Nanobody design against an excisionase family DNA binding protein

The target was an excisionase family DNA binding protein from Pseudonocardiaceae.

Target sequence: MSLEVLNNSIRDDRVEPEDEPCRTDLPRPIVLTVKEACQVLRISRWTLYDLIRARAIETITIGRSRRIPVSSVSKYIERRLAEDLQ

Starting nanobody, numbered sequentially along the chain: QVQLVESGGGLVQTGGSLRLSCAASGRTSSINVMGWFRQAPGKEREFVSSIAVSAGYPFYANSVKGRFTISRDNAKNTVYLQMNSLKAEDTAVYYCAALRLSRGSGGRLEYSVYWGQGTQVTVSS

The two are predicted to dock like this:
Amino acid sequence: MSLEVLNNSIRDDRVEPEDEPCRTDLPRPIVLTVKEACQVLRISRWTLYDLIRARAIETITIGRSRRIPVSSVSKYIERRLAEDLQ
Amino acid sequence: QVQLVESGGGLVQTGGSLRLSCAASGRTSSINVMGWFRQAPGKEREFVSSIAVSAGYPFYANSVKGRFTISRDNAKNTVYLQMNSLKAEDTAVYYCAALRLSRGSGGRLEYSVYWGQGTQVTVSS
């Protein structure tokens, strides 16, 4: 399965320059782009930004770009599931 | 709406392995995340692991990382938790959970959480 390359034609067409491959041993990214976070949670950007605005998912800035730490996604999932406990 | 049925619990010795299953039925097409929590006697229910369903992206509590593996069979709407190197501290009732995000009336973001009935895991020396 290889559905990774999808040109998103919404407002933001910018394609980041491709980094050189550092080809081995790199751990999985500890932060996600907005697009990646949407793919992980299977939600729209609109929904992701609602969650960010509600402070349900914390984000950081790297350079001029918003990034979503994997830990923030994990904490969101944990919290949502836990809030329905007795 | 959504029903979750766990199976695979039981009694095992320290160092052993078990594989839990959670089958989802009903309106499963919009489930965003499935996962596992556990509750030992006298303790609060705690997060164990979850998987983002569409991407297959796993998350783990630190206490189980490296020992437990979560996976999903998309065709069967079933999530598995492979538990290896079990310790006495892993003794608990394990609950499957599912999270759905949706837009309600007026466009407001809503969420729904579904729980299974739980399956007992007992680890003895």

All complexes described here were computer models, and every binding outcome was predicted from them rather than measured.

The first mutant combined F59M and Y111V. In the parent, the starting nanobody, F59 in CDR2 lay against target V70, V73, S74 and I77, and Y111 in CDR3 against target R80. Predicted affinity decreased. The mutant could not be placed reliably, but both replacements removed aromatic rings and may have left less surface for packing.

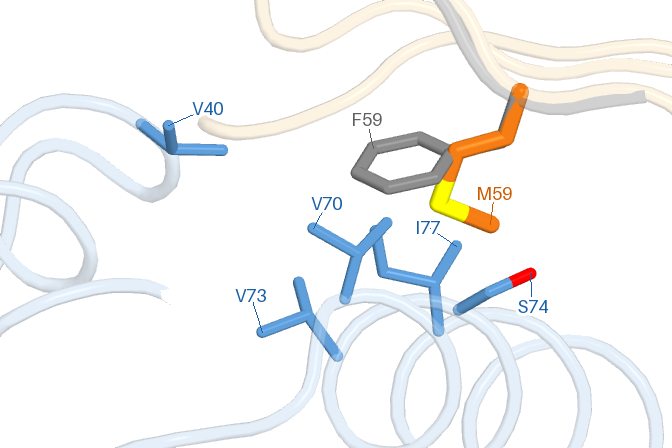
F59M overlaid on the parent's pose, with the old side chain gray, the new one orange, and target V70, V73, S74 and I77 blue. Throughout, dashed lines are the polar contacts of just the one model drawn; the text goes by what most predictions agree on, which may be fewer bonds.

A55L and Y57L put two leucines into CDR2, where A55 had touched target V40, and Y57 target V40 and V70. This mutant scored below the parent. Its binding position was uncertain, though the result suggested that hydrophobicity alone was not enough here.

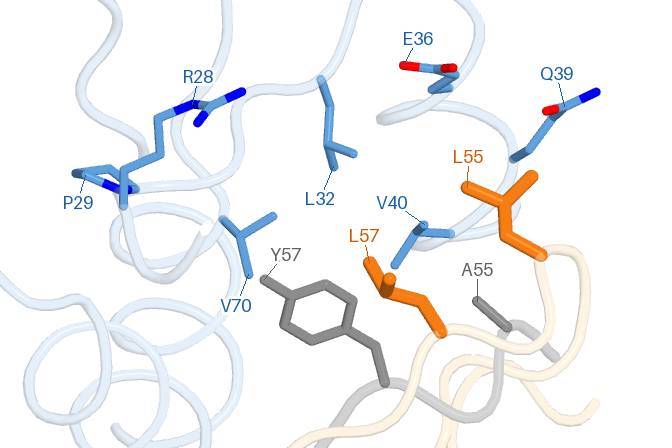
Y57L and A55L near target Q39, V40 and V70.

A52Y, Y57W and F59I also altered CDR2. A52 and Y57 had shared target V40, while F59 covered the target helix from V70 to I77. The combination was computed to be unfavorable. No dependable model emerged; larger rings may have crowded target V40, or isoleucine may have covered the helix poorly.

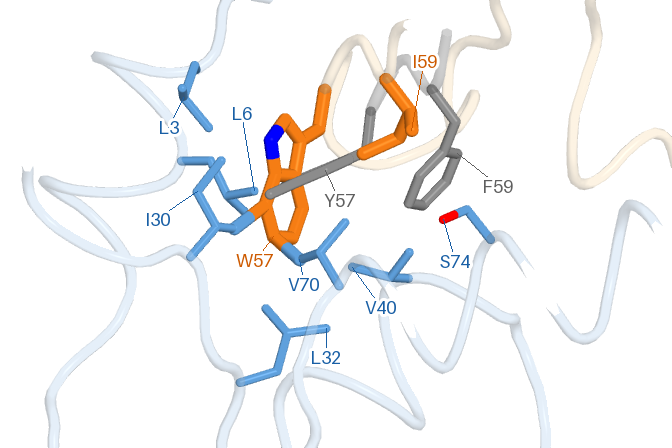
Y57W and F59I near target L32, V40, V70 and S74.

F59G, L101D and Y111L replaced the same phenylalanine and two CDR3 residues that had rested on target I43 and R80, respectively. Predicted affinity fell sharply, and the contacts could not be resolved. Removing a whole side chain and placing a charge beside an isoleucine were both plausible costs.

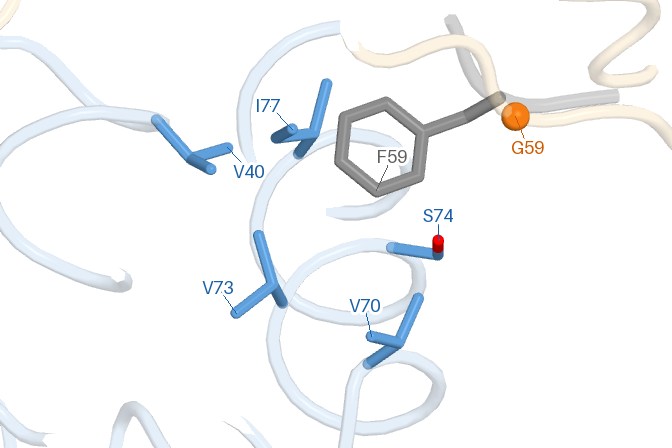
F59G beside target V70, V73, S74 and I77.

Y57F and Y111W exchanged two tyrosines for other aromatics, the first facing target V40 and V70 and the second target R80. The pair was predicted to destabilize the complex. Without a trustworthy structure, the lost hydroxyls and the bulkier indole both remained possible explanations.

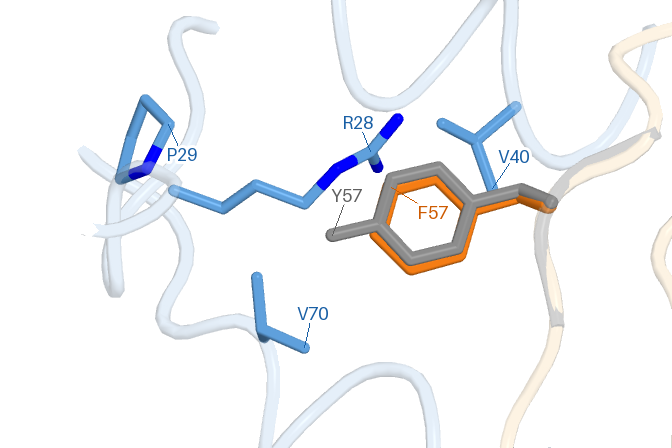
Y57F overlaid on the parent's pose, near target P29, V40 and V70.

Next came N32F and V113I. N32 in CDR1 had hydrogen bonded to the backbone of target L41 and R42, and V113 in CDR3 had contacted target L81 and D84. The mutant scored far below the parent and had no well-defined placement. A phenylalanine side chain cannot make those hydrogen bonds, a likely cost, although V113I may have contributed.

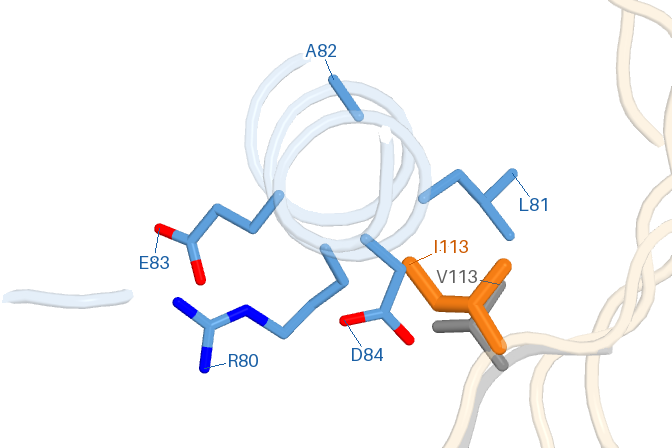
V113I overlaid on the parent's pose, near target L81 and D84.

Y57F was then paired with L109I, changing the tyrosine on target V40 and V70 and a CDR3 leucine on target T47 and L51. Predicted affinity was essentially unchanged, and the parent was retained. F57 kept both valine contacts and added target P29 and L32, while I109 kept the leucine's partners. These conservative replacements apparently preserved the fit without improving it.

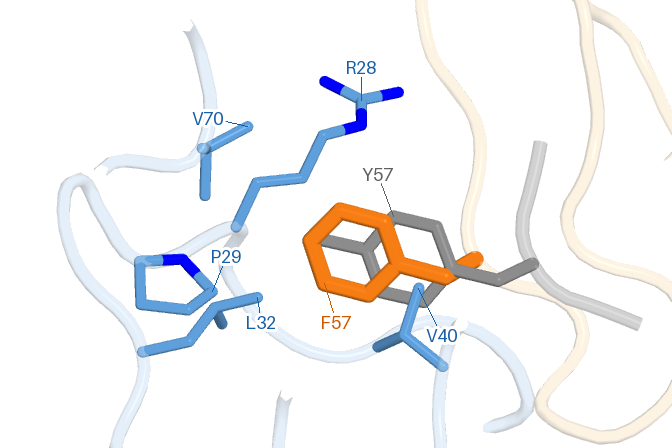
Y57F among target P29, L32, V40 and V70.

Another mutant joined Y57F, again at target V40 and V70, with V113L, where valine had met target L81 and D84. It was computed to be unfavorable and gave no reliable contacts. Because Y57F had been tolerated alongside L109I, the longer side chain at binder position 113 was the likelier cause.

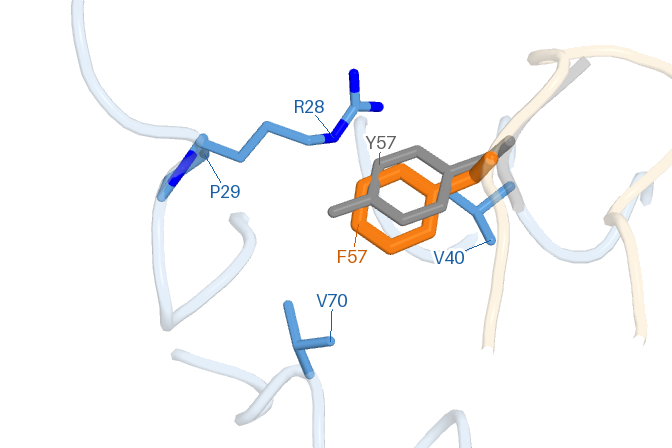
Y57F near target R28, P29, V40 and V70.

A52L and Y57E changed two CDR2 residues that had both touched target V40, with Y57 also reaching target V70. Predicted affinity decreased. The geometry was unresolved, but leucine may have needed more room than was available, and glutamate is a poor partner for valines.

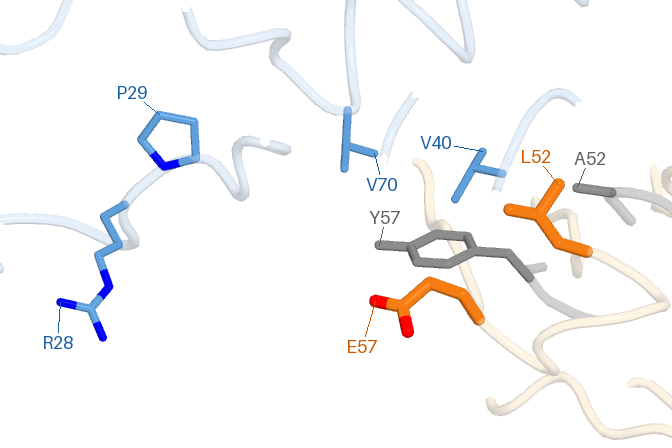
Y57E and A52L near target P29, V40 and V70.

Y57M and Y111H replaced the tyrosine on target V40 and V70 and the one on target R80. This mutant scored far above the parent and took its place. M57 contacted only target V40, while H111 stayed on target R80 and added a hydrogen bond to target E83. Elsewhere, binder S54 bonded to the backbone of target Q39, and binder L99 reached target L81. A flexible chain and a smaller polar ring may have let the loops settle better, but neither replacement was tested alone.

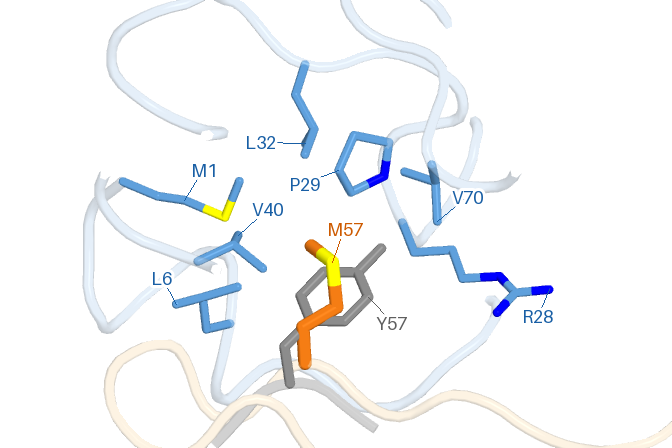
Y57M near target P29, L32, V40 and V70.

On this new parent, I31Y in CDR1 and A98S in CDR3 changed residues that had only grazed target R42 and L81, respectively. The pair was predicted to destabilize the complex strongly. Y31 made a backbone hydrogen bond to target R42, S98 remained marginal, and binder L101 picked up target I43. These contacts did not explain the loss.

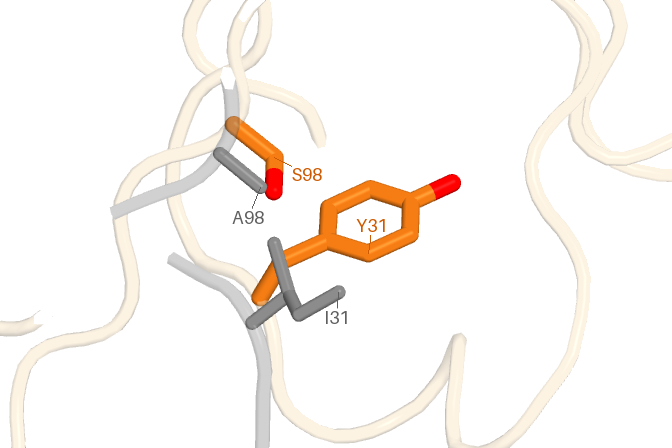
I31Y and A98S, with no target residue close enough to draw.

V33P, A52R and R103H spanned all three CDRs. V33 had touched target I77 and A52 target V40, while R103 had lain against target W46 and T47, hydrogen bonding to the latter and forming a salt bridge with target D50. Predicted affinity dropped steeply, leaving no credible arrangement. Histidine probably could not sustain the salt bridge, though proline's backbone constraint or arginine's bulk could also have mattered.

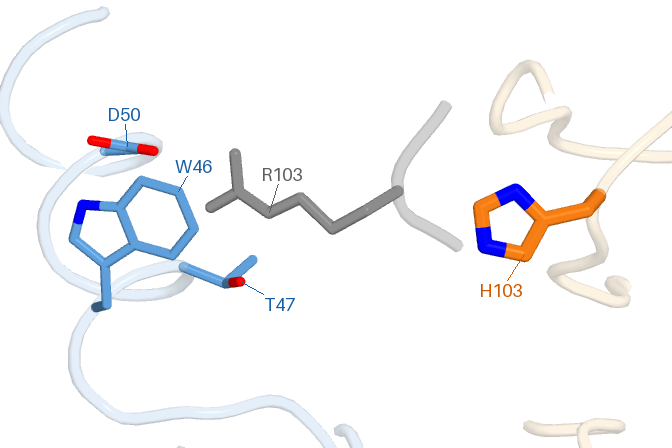
R103H overlaid on the parent's pose, beside target W46, T47 and D50.

S50Q and R103F altered a CDR2 serine that had brushed target I77, together with the arginine on target W46, T47 and D50. The result was computed to be highly unfavorable. Although its structure was uncertain, a second large loss involving binder R103 suggested that its charge and reach mattered, without ruling out crowding by glutamine.

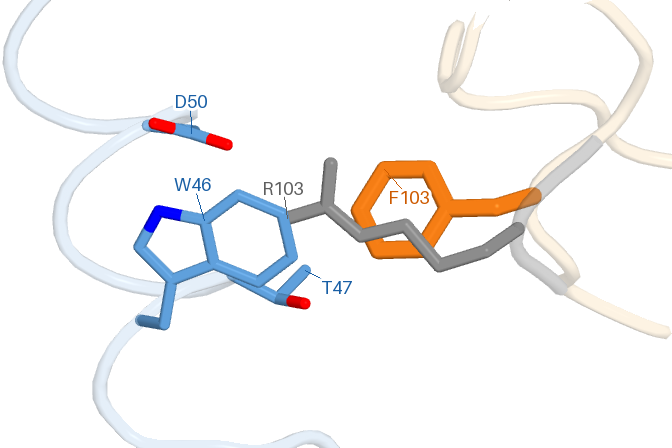
R103F overlaid on the parent's pose, beside target W46, T47 and D50.

A55V and L109P changed the CDR2 alanine on target V40 and the CDR3 leucine on target T47 and L51. Predicted affinity increased, and this mutant became the parent. Both positions kept their partners, with V55 adding target Q39 and P109 adding target D50. Binder S54 gained a hydrogen bond to the backbone of target V40, and binder L101 gained packing against target L41 and I43. Valine may have filled spare room, and proline may have steadied CDR3 in a suitable shape.

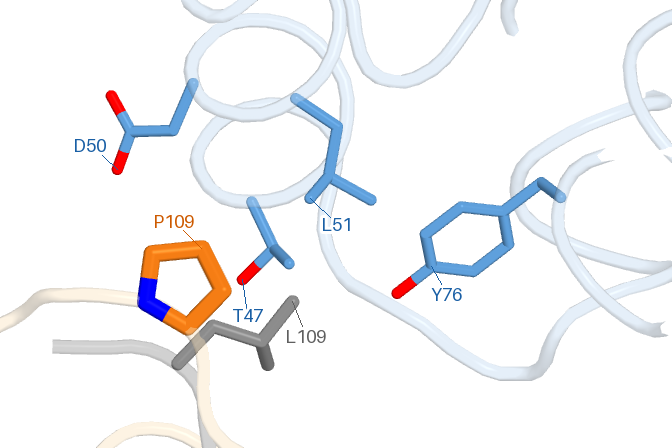
L109P beside target T47, D50, L51 and Y76.

S50A, P58R and L99V followed. In CDR2, S50 had lightly touched target I77 and P58 had made a backbone hydrogen bond to target R28; in CDR3, L99 had sat against target R80 and L81. The mutant scored far below the parent and could not be positioned with confidence. Losing proline's rigidity or leucine's reach may have been responsible.

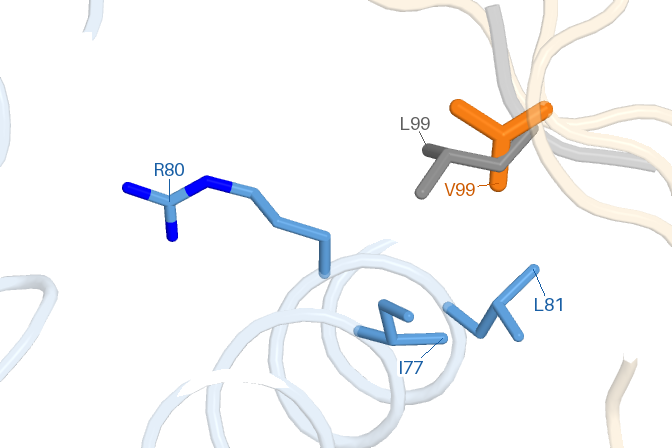
L99V overlaid on the parent's pose, near target I77, R80 and L81.

S54A, S102G and E110S each shortened a side chain. S54 in CDR2 had bonded to the backbone of target Q39 and V40 and touched target R42, whereas the two CDR3 residues had no steady partners. The set was predicted to stabilize the complex and was carried forward. A54 kept target R42 but lost the hydrogen bonds, G102 grazed target T47, and S110 had no lasting contact. The contacts did not account for the gain, which may have reflected loop shape or the removed negative charge.

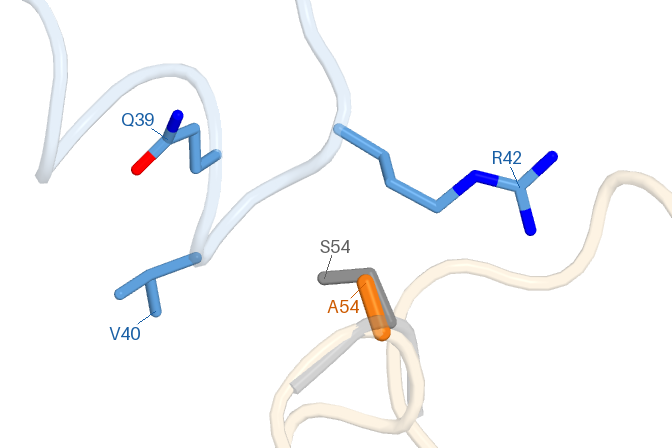
S54A beside target Q39, V40 and R42.

R100I, S110A and V113N all lay in CDR3, and of the old residues only V113 had steady contacts, with target L81 and D84. The mutant scored level with the parent, which was kept. N113 hydrogen bonded to the backbone of target L81 and E83, while I100 and A110 stayed unengaged. Binder I31 gained a backbone bond to target R42, and binder F37 reached target A82. The new interactions may simply have offset the lost valine packing.

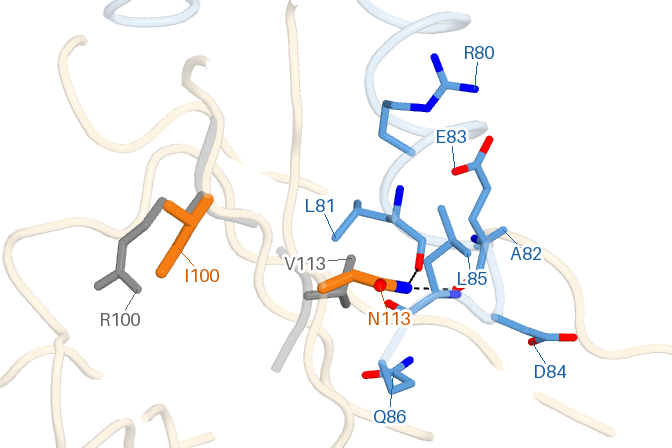
V113N and R100I, with target L81, E83 and D84.

L99P and L101V replaced two CDR3 leucines, the first on target I77, R80 and L81 and the second on target L41, I43 and Y76. Predicted affinity decreased greatly. No reliable structure was obtained, but shorter side chains probably covered these surfaces less well, and proline may have distorted the loop.

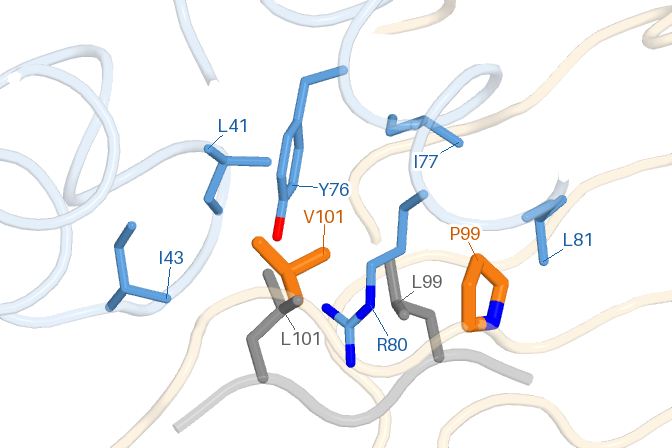
L101V and L99P near target L41, I43, Y76, I77, R80 and L81.

The best design carried S54A, A55V, Y57M, S102G, L109P, E110S and Y111H. It scored far above the starting nanobody, and its interface was modeled with confidence.

Final sequence: QVQLVESGGGLVQTGGSLRLSCAASGRTSSINVMGWFRQAPGKEREFVSSIAVAVGMPFYANSVKGRFTISRDNAKNTVYLQMNSLKAEDTAVYYCAALRLGRGSGGRPSHSVYWGQGTQVTVSS

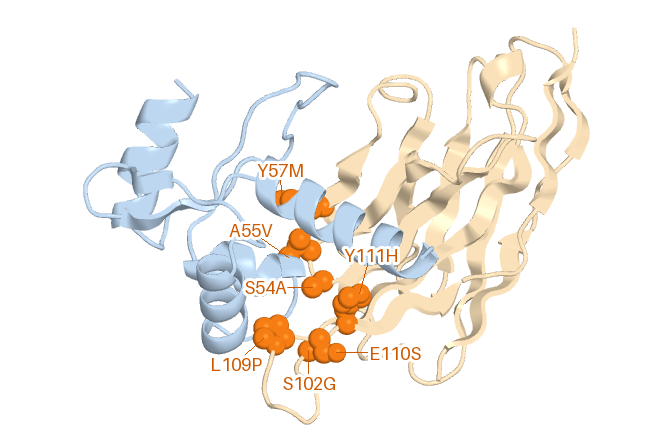
The final complex, with the target pale blue, the binder pale orange and the side chains that differ from the start as orange spheres.

Overall, the predictions favored broad hydrophobic coverage of the target helix from V70 to L85, supplied by binder V33, F59, L99 and V113 and framework residues F37, F47 and W115. Binder L101 extended this to target L41, I43 and Y76. The favored polar anchors were binder N32, on the backbone of target L41 and R42, and the long, positive R103, on target W46, T47 and D50. Around target Q39, V40 and R42, the preferred binder combination was small nonpolar residues at 52, 54 and 55 with methionine at 57. In CDR3 it included proline at 109 and histidine at 111, although the histidine's bond to target E83 was absent from the final model.

The predictions disfavored mutants that enlarged binder A52, removed the ring of F59, shortened L99 or L101, or replaced N32 or R103. Mutants with leucine or isoleucine at binder position 113 also scored lower, whereas one with asparagine held level. Because every mutant carried several replacements, these preferences applied to combinations, and the role of each single position remained an inference.